# Editing an antibody against a DUF3240 protein

The target, a DUF3240 domain-containing protein from Marinilabiliaceae: MKLLIAITVAEYRERLQEFFSEHQVSYYNEIETKGMRKIEKQHRLGNWFGKQTMGVDNITFIAFVGNEQADGLLENLLQCKAEMPQCNINAYVIDVEKGV

The starting antibody Fv: VH: QVQLVQSGAEVKKPGASVKVSCKASGYYFTIFRIHWVRQAPGQGLEWMGYIDPQDGTTNYHQNFKDRVTMTRDTSISTAYMELSRLRSDDTAVYYCARQFPFFPHKSPLIPWGQGTTVTVSS VL: DIVMSQSPSSLSASVGDRVTITCKSSQSLYDSKDKENYLAWYQQKPGKSPKLLIYWASNRYMGVPDRFSGSGSGTDFTLTISSLQPEDFATYYCQQSYSGPTFGQGTKLEIK

A model of the two together, with the target as the first chain:
């Protein structure tokens, strides 16, 4: 059993739901999250100042899947990122040692 | 490396059938749709339909619906397109093309197979 | 079916020229939910399969030279080659993927 974590921008929520359905993932959890990144330095842009921290509205999907499902899903997403730079999705697969 | 490799050229008589194969490698075959597109000599590209290899679901263009059958064999990562009751105007190069991974119903077609020439003559 | 119309049908140009090819669709290819225009451009050389150049109207596919660019929205789209090279003489097709794919009739680009 594997734990799949997929993270994308909130506007891709429905696209990722369709992707899971097409790959026979019938149960998953969605978590509204904020992606946070520290800005290295403020720049003066005319009369503007940059922010020190930027937040992006993300959606995080969590699913418990079989080994073959996990491999297929992860390979699809890796190919998307490799072939289309605009594929703004990060995904991770973790072994589940124990659970109830 | 993602590849689609098609079967060799075919010469058929009117009224016969042709079955073209498209073998996929370098990716998980069942995850992506396979489209079939043909090109008559000196003409443009004509979309024929697709198959979803996961469950065998097909969507055929109306012009081919009564004559085309698309199938697949997941054990050898191969899609097939069969066109029956061939006519001389079915002479064309037939391509398979993969629908790009994420959000496949609206993505471009990449990669394409090398094409299979089908000649229908009496 | 969404009808795709390309212009011109053919053109002659010299190495180094700037070339534009237009594509019009019979209905909008813009999806307001996705905020994307579902239009692709392909290059095809004689005896070869089509090669993807541009997807979603303006995104250059990996490995495609930066002299190729796409623009437009809704029903009107343009492929531009900023400085024509000898290897660019080919036929170019637009393709909509908003619905079941349909292709433009093609534009043949020939050496002058």
């Amino acid at each position: 059993m594997k734990l799949l974590i997929a993270i994308t921008v909130a506007e891709y929520r429905e696209r990722l739901q369709e992707f899971f359905s097409e790959h026979q993932v019938s149960y998953y959890n969605e978590i509204e999250t904020k992606g946070m990144r520290k800005i290295e330095k403020q720049h003066r842009l005319g009369n503007w100042f940059g922010k020190q921290t930027m937040g992006v509205d993300n959606i995080t999907f969590i699913a418990f899947v079989g080994n073959e499902q996990a491999d297929g899903l992860l390979e699809n997403l890796l190919q998307c990122k490799a072939e289309m730079p605009q594929c703004n999705i990060n995904a991770y697969v973790i072994d589940v040692e124990k659970g109830v | 490396q993602v590849q689609l490799v098609q079967s060799g050229a075919e010469v058929k008589k009117p009224g016969a059938s042709v079955k073209v194969s498209c073998k996929a490698s370098g990716y998980y075959f069942t995850i992506f749709r396979i489209h079939w597109v043909r090109q008559a000599p000196g003409q443009g590209l004509e979309w024929m339909g697709y198959i979803d290899p996961q469950d065998g679901t097909t969507n055929y263009h109306q012009n081919f619906k009564d004559r085309v059958t698309m199938t697949r064999d997941t054990s050898i990562s191969t899609a097939y397109m069969e066109l029956s009751r061939l006519r001389s105007d079915d002479t064309a190069v037939y391509y398979c093309a993969r629908q790009f991974p994420f959000f496949p119903h609206k993505s471009p077609l990449i990669p394409w197979g090398q094409g299979t020439t089908v000649t229908v003559s009496s | 079916d969404i009808v795709m119309s390309q212009s011109p049908s053919s053109l002659s140009a010299s190495v180094g020229d700037r070339v534009t090819i237009t594509c019009k669709s019979s209905q909008s290819l813009y999806d307001s939910k996705d905020k994307e225009n579902y239009l692709a451009w392909y290059q095809q050389k004689p005896g070869k399969s089509p090669k993807l150049l541009i997807y979603w109207a303006s995104n250059r596919y990996m490995g495609v030279p930066d002299r190729f660019s796409g623009s437009g929205s809704g029903t009107d789209f343009t492929l531009t080659i900023s400085s024509l090279q000898p290897e660019d003489f080919a036929t170019y097709y637009c393709q909509q993927s908003y619905s079941g794919p349909t292709f433009g009739q093609g534009t043949k680009l020939e050496i002058k």

The site is mostly helical. One stretch of the target, Glu14 to His23, is rich in glutamates and includes Arg15 and Phe19. Another runs from Glu68 to Glu83 and leads into a loop bearing Met84, Pro85 and Ile89.

HC and LC mark the antibody's heavy and light chains, and residues without either label belong to the target. Numbering is sequential along each chain. All structures and effects on binding are computed predictions, not measurements. Each variant is compared with the parent, the best design so far, beginning with an antibody that has no reliably modelled pose on the target.

1. Problem: Do LC methionine 62 to serine and LC proline 101 to asparagine leave binding intact? Solution: No, together they impair predicted binding. They put polar side chains into CDR-L2 and CDR-L3, but neither parent nor variant has a dependable pose, so contacts cannot explain the decline.

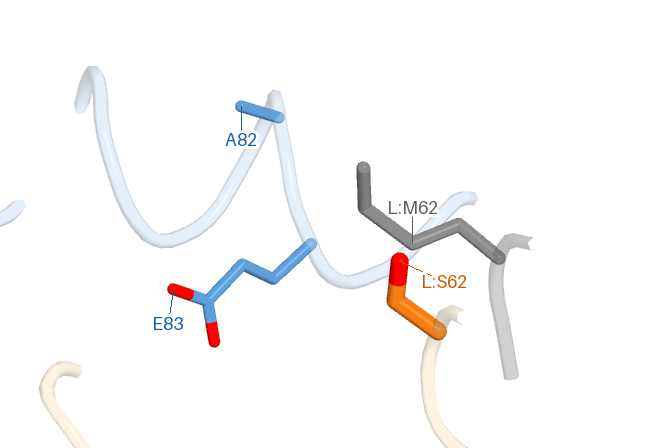
LC methionine 62 to serine beside Ala82 and Glu83, with the old side chain gray, the new one orange and target residues blue. Each close-up shows one of several predicted models, with close polar atoms joined by dashes; the description keeps to bonds found in a majority of the models.

2. Problem: Should HC phenylalanine 32 to arginine and HC phenylalanine 103 to valine go into affinity maturation? Solution: No, the pair is predicted to undermine binding. CDR-H1 and CDR-H3 each lose an aromatic ring. The pose remains uncertain, and neither edit can be blamed alone.

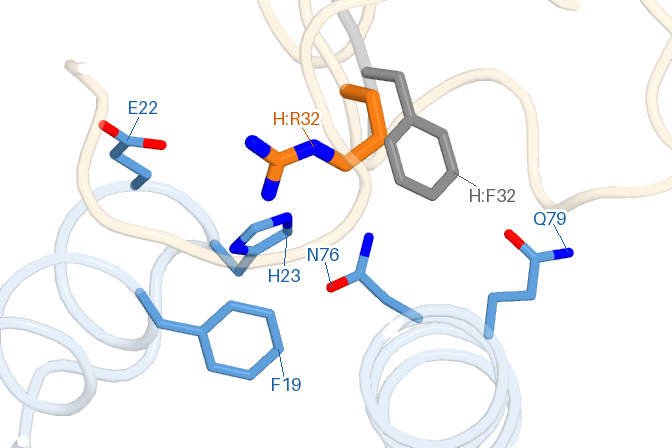
HC phenylalanine 32 to arginine, with Glu22, His23, Asn76 and Gln79.

3. Problem: Is HC tyrosine 28 to lysine a help, a hindrance or neither? Solution: A predicted help, and this variant becomes the parent. The antibody now takes a defined pose, with this CDR-H1 lysine brushing Glu68, Gly72 and Glu75. Its positive charge plausibly suits that acidic patch even without close contact.

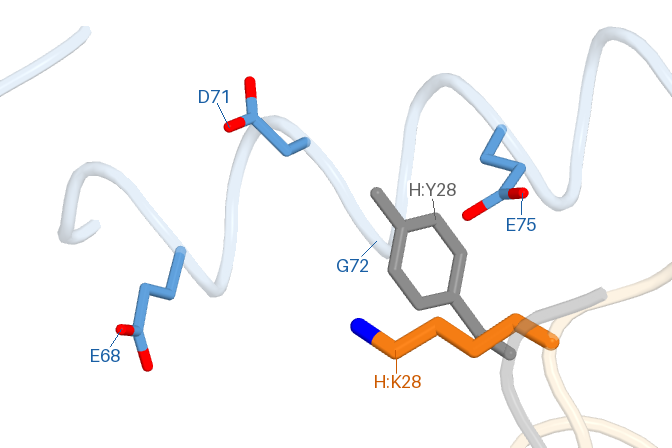
HC tyrosine 28 to lysine, with Glu68, Asp71, Gly72 and Glu75.

4. Problem: Do HC lysine 28 to tyrosine and HC proline 104 to arginine compromise recognition? Solution: Yes, modelled recognition is compromised. In the parent, HC Lys28 lies by the acidic patch and HC Pro104, in CDR-H3, rests on Glu22. The variant has no settled pose. Undoing the previous edit may be responsible, though the arginine could contribute.

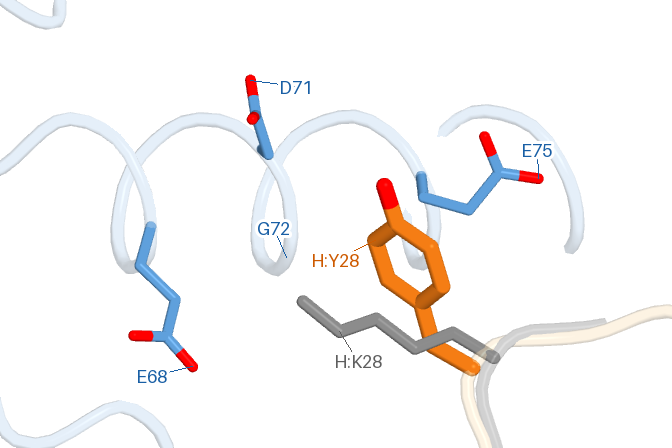
HC lysine 28 to tyrosine, with Glu68, Asp71, Gly72 and Glu75.

5. Problem: Would dropping LC tyrosine 61 to arginine mean missing a better binder? Solution: No, it is predicted to bind about the same. This CDR-L2 position trades packing against Glu83 for a salt bridge to it, and HC Ile110 also meets Glu83. An exposed ion pair may only repay the cost of displacing water. The parent stays.

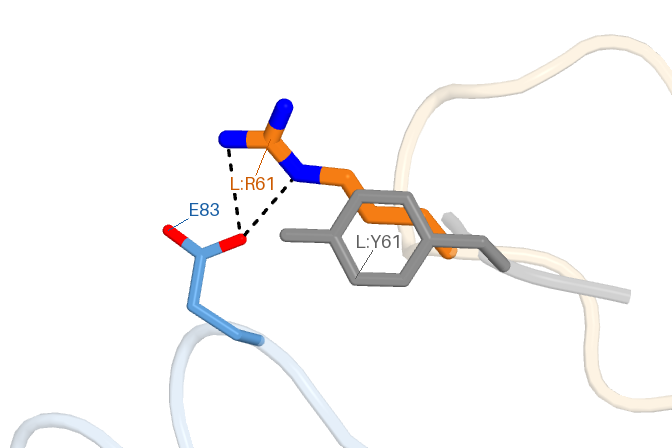
LC tyrosine 61 to arginine, with Glu83.

6. Problem: Would binding suffer with HC phenylalanine 100 to tyrosine? Solution: No, it is expected to hold steady. The original CDR-H3 ring lies against Cys80, Glu83 and Met84. In a shifted pose, tyrosine hydrogen-bonds to Asn76 and contacts Cys80. HC Lys28 gains a salt bridge to Glu75 while HC Arg33 loses one to Glu22, so gains and losses may cancel. The edit is not kept.

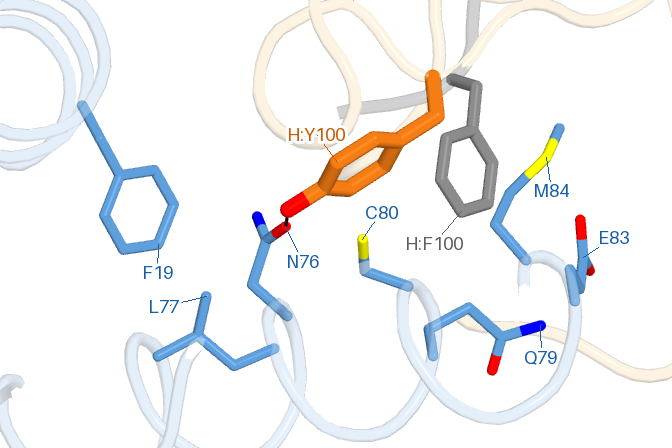
HC phenylalanine 100 to tyrosine, with Asn76, Cys80, Glu83 and Met84.

7. Problem: Does HC phenylalanine 103 to valine, on its own, leave binding intact? Solution: Yes, predicted binding is essentially untouched. The ring leans on Arg15, whereas the smaller valine meets Glu18. This parent apparently has no strict need for an aromatic here, but with nothing gained, phenylalanine stays.

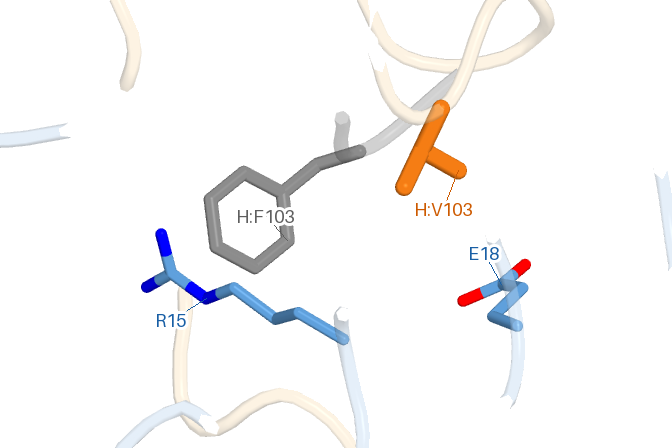
HC phenylalanine 103 to valine, with Arg15 and Glu18.

8. Problem: Should HC proline 104 to lysine and LC aspartate 34 to serine go forward? Solution: Yes, they boost predicted binding greatly, and both enter the parent. Where proline only rests on Glu22, HC Lys104 makes a backbone hydrogen bond to it and reaches His23. In CDR-L1, LC Ser34 sits against Glu18, giving up aspartate's salt bridge with Arg15 but also its like-charge encounter with Glu14. A more positive antibody probably suits this acidic helix, though contacts rearrange elsewhere and the credit cannot be divided.

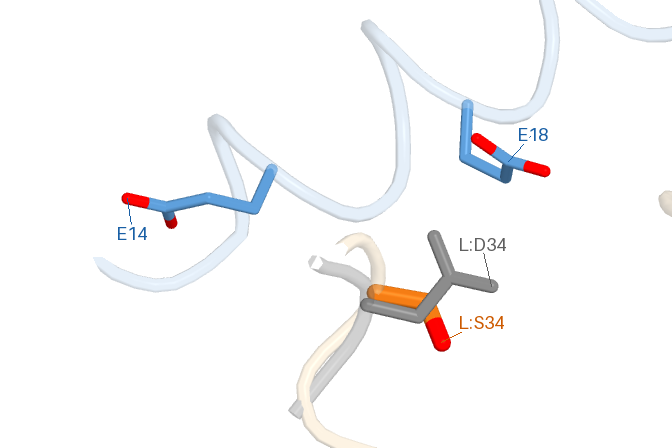
LC aspartate 34 to serine, with Glu14 and Glu18 and the old binder laid onto the new pose.

9. Problem: What is the verdict on LC tyrosine 61 to glutamine: help, hindrance or neither? Solution: A help to modelled binding, so it is carried forward. Tyrosine packs against Glu83 and hydrogen-bonds to it, while glutamine bonds to that residue's backbone. HC Phe100 gains contact with Glu83, and HC Phe102 and HC Phe103 with Met84. The slimmer amide may let CDR-H3 settle there, at the cost of some contacts on the other helix.

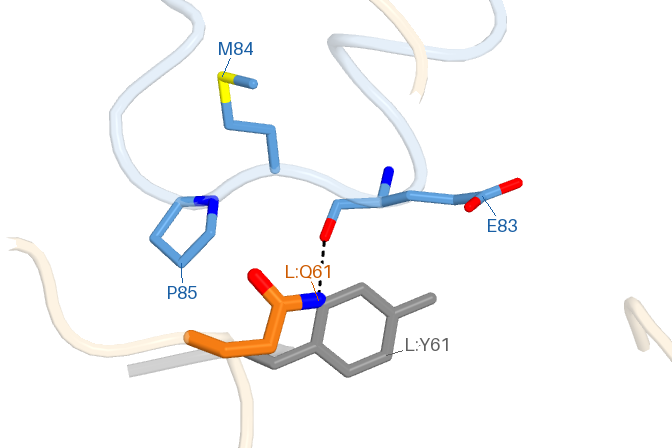
LC tyrosine 61 to glutamine, with Glu83, Met84 and Pro85.

10. Problem: Does HC phenylalanine 32 to leucine compromise recognition? Solution: Yes, predicted recognition declines. The ring sits against Asn76 and Gln79, which leucine only grazes, and CDR-H3 loses contacts with Glu83 and Met84. A broad, flat side chain seems to fit this helix face better.

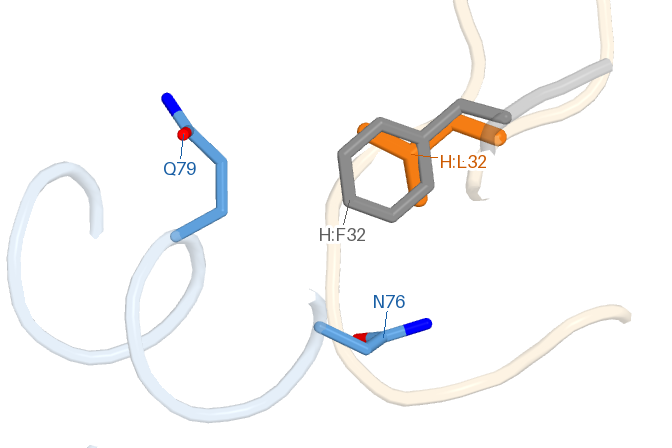
HC phenylalanine 32 to leucine, with Asn76 and Gln79.

11. Problem: Would leaving out LC lysine 33 to histidine mean missing a better binder? Solution: No, computed binding is about the same, and the parent stands. Both side chains merely skim Glu14, Gln17 and Glu18, with lysine also brushing Ser21. This CDR-L1 position is probably too peripheral for the swap to matter.

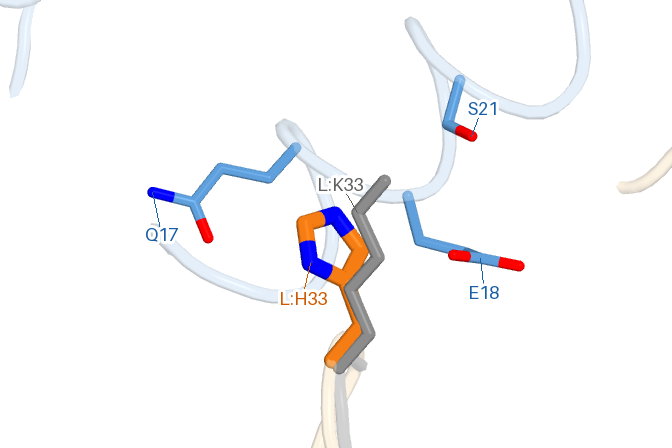
LC lysine 33 to histidine, with Gln17, Glu18 and Ser21.

12. Problem: Would binding suffer with HC phenylalanine 102 to leucine? Solution: Yes, it is predicted to suffer badly. This CDR-H3 ring nestles among Arg15, Phe19, Leu77, Cys80, Met84 and Ile89. Leucine keeps most of those neighbours and adds a backbone hydrogen bond to His23, but misses Leu77 and Ile89. It likely underfills a largely hydrophobic pocket.

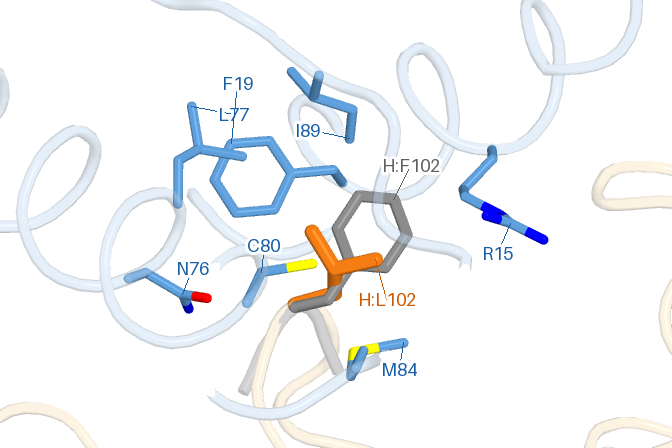
HC phenylalanine 102 to leucine, with Phe19, Leu77, Cys80, Met84 and Ile89.

13. Problem: Does HC phenylalanine 32 to tyrosine leave binding intact? Solution: No, it severely impairs predicted binding. Tyrosine keeps the packing against Asn76 and Gln79 and adds hydrogen bonds to Asn76, so its own contacts do not explain the loss. Accommodating the hydroxyl may unsettle CDR-H3, where HC Phe100 loses Glu83 and HC Phe102 loses Met84.

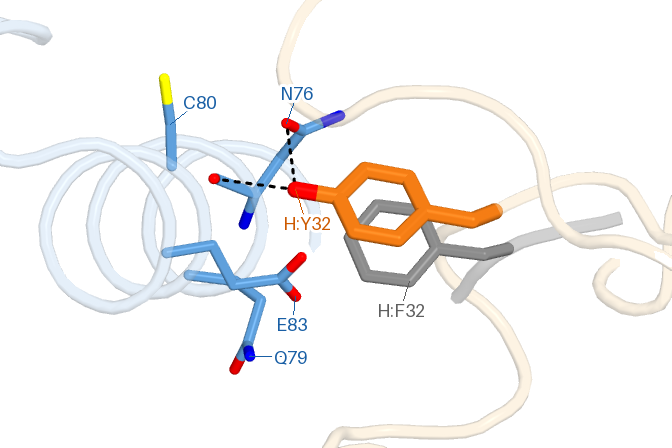
HC phenylalanine 32 to tyrosine, with Asn76, Gln79, Cys80 and Glu83.

14. Problem: Should LC glutamine 61 to phenylalanine go into affinity maturation? Solution: No, it is expected to weaken binding. The ring cannot replace glutamine's hydrogen bond to the Glu83 backbone and finds no lasting contact of its own. The CDR-H3 contacts that arrived with glutamine also vanish, suggesting that this polar link supports nearby packing.

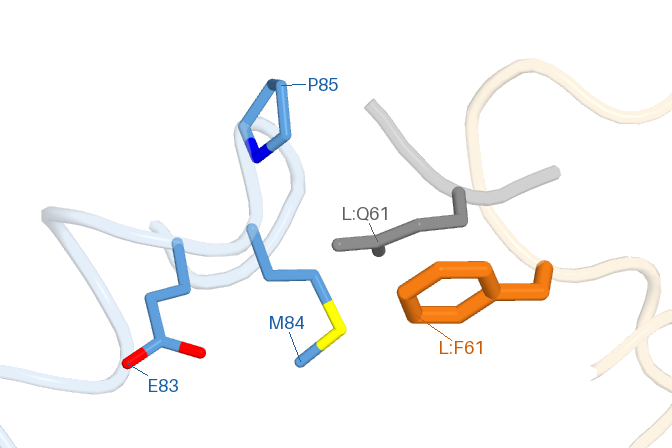
LC glutamine 61 to phenylalanine, with Glu83, Met84 and Pro85.

15. Problem: Is HC lysine 104 to asparagine a help, a hindrance or neither? Solution: A major hindrance in the prediction. Lysine lies along Glu22 and His23, while asparagine reaches only Glu22, and new hydrogen bonds elsewhere do not compensate. Both length and positive charge may matter, although the lysine forms no modelled salt bridge.

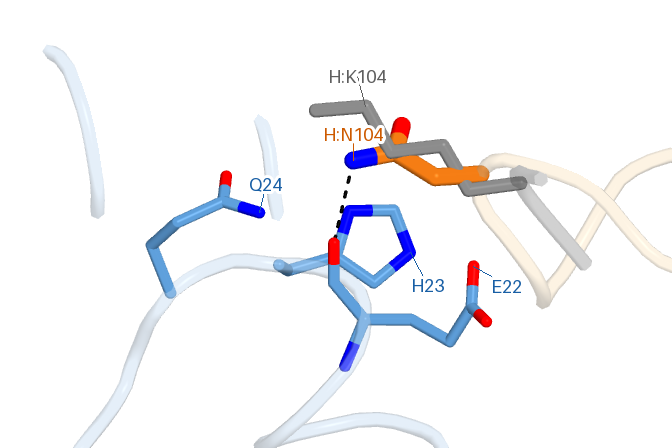
HC lysine 104 to asparagine, with Glu22, His23 and Gln24.

16. Problem: Does HC phenylalanine 100 to asparagine compromise recognition? Solution: Yes, computed recognition falls sharply. The parent's ring presses against Glu83 and Met84, and with a small polar amide instead, the antibody can no longer be placed reliably. Since an earlier parent tolerates tyrosine, aromatic bulk is probably what counts.

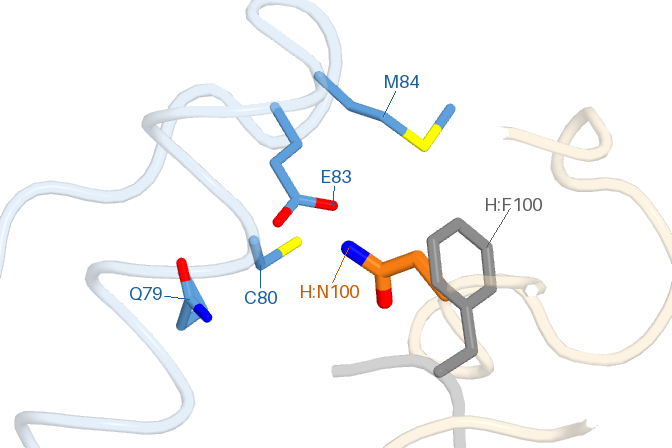
HC phenylalanine 100 to asparagine, with Gln79, Cys80, Glu83 and Met84.

17. Problem: Would skipping HC phenylalanine 102 to leucine plus HC lysine 104 to serine mean missing a better binder? Solution: No, predicted binding drops steeply. This time leucine holds none of the ring's pocket contacts. Serine hydrogen-bonds to Glu22 but misses His23, and HC Lys106 loses its salt bridge to Glu18. The result agrees with the single edits at both positions, though serine's share is unknown.

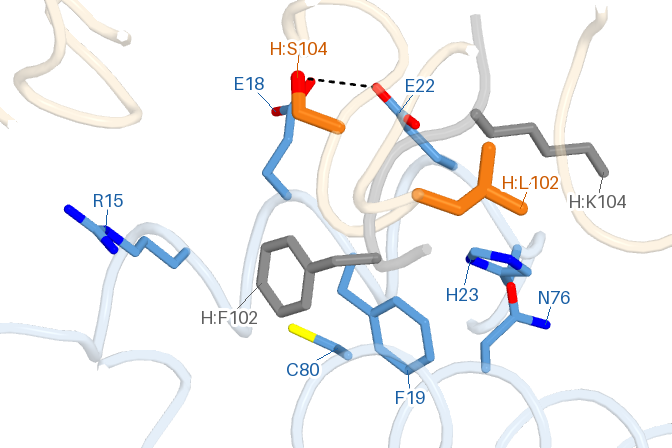
HC phenylalanine 102 to leucine and HC lysine 104 to serine, with Phe19, Glu22, His23 and Cys80.

18. Problem: Would binding suffer with LC lysine 35 to aspartate? Solution: Yes, modelled binding suffers. This CDR-L1 lysine packs against Glu14 and forms a salt bridge with it, whereas aspartate hardly reaches it. Reversing the charge removes an attraction and may add repulsion.

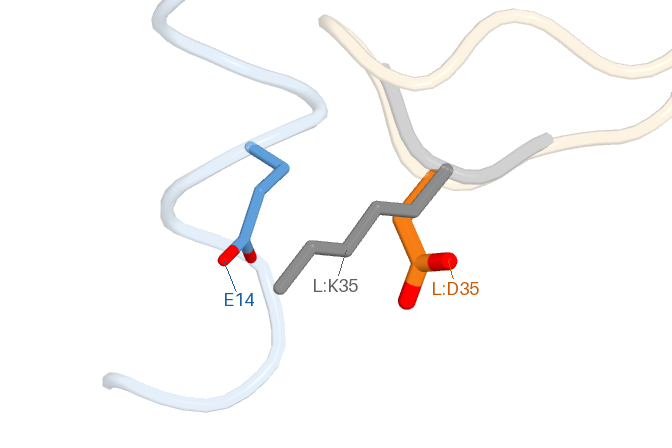
LC lysine 35 to aspartate, with Glu14.

The best design overall is variant 9, which carries HC tyrosine 28 to lysine, HC proline 104 to lysine, LC aspartate 34 to serine and LC tyrosine 61 to glutamine. It has a confidently modelled interface and is predicted to bind far better than the start.

Its sequence: VH: QVQLVQSGAEVKKPGASVKVSCKASGYKFTIFRIHWVRQAPGQGLEWMGYIDPQDGTTNYHQNFKDRVTMTRDTSISTAYMELSRLRSDDTAVYYCARQFPFFKHKSPLIPWGQGTTVTVSS VL: DIVMSQSPSSLSASVGDRVTITCKSSQSLYDSKSKENYLAWYQQKPGKSPKLLIYWASNRQMGVPDRFSGSGSGTDFTLTISSLQPEDFATYYCQQSYSGPTFGQGTKLEIK

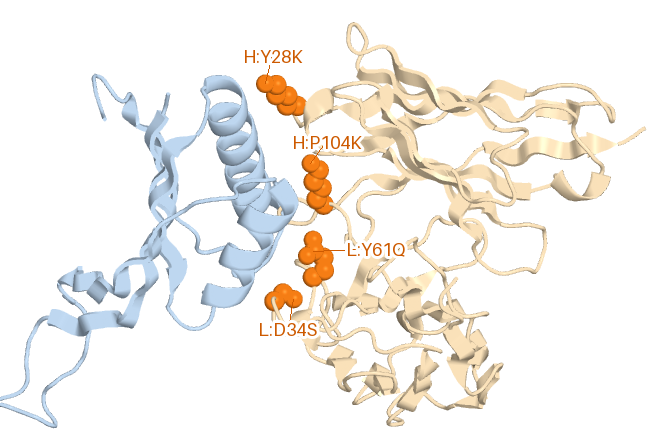
The final complex, with the target pale blue, the antibody pale orange and side chains that differ from the start as orange spheres.

So what does this target want from a binder? The predictions favor an aromatic core: HC Phe102 in the pocket reaching Leu77 and Ile89, a ring at HC 100 beside Glu83 and Met84, and phenylalanine at HC 32 against Asn76 and Gln79.

Around that core, they favor lysines facing acidic patches: HC Lys28 by Glu75, HC Lys104 along Glu22 and His23, and LC Lys35 paired with Glu14. HC Arg98 and HC Lys106 add salt bridges to Glu83 and Glu18, though no variant tests them. Glutamine suits LC 61, where it reaches the Glu83 backbone, and neutral serine at LC 34 is favored in company with HC Lys104. HC 103 and LC 33 appear more forgiving.

The predictions argue against shrinking the core rings, shortening HC Lys104, facing Glu14 with a negative charge or putting phenylalanine at LC 61. They also warn against pursuing hydrogen bonds at the expense of core packing, as tyrosine at HC 32 adds such bonds and still fares far worse.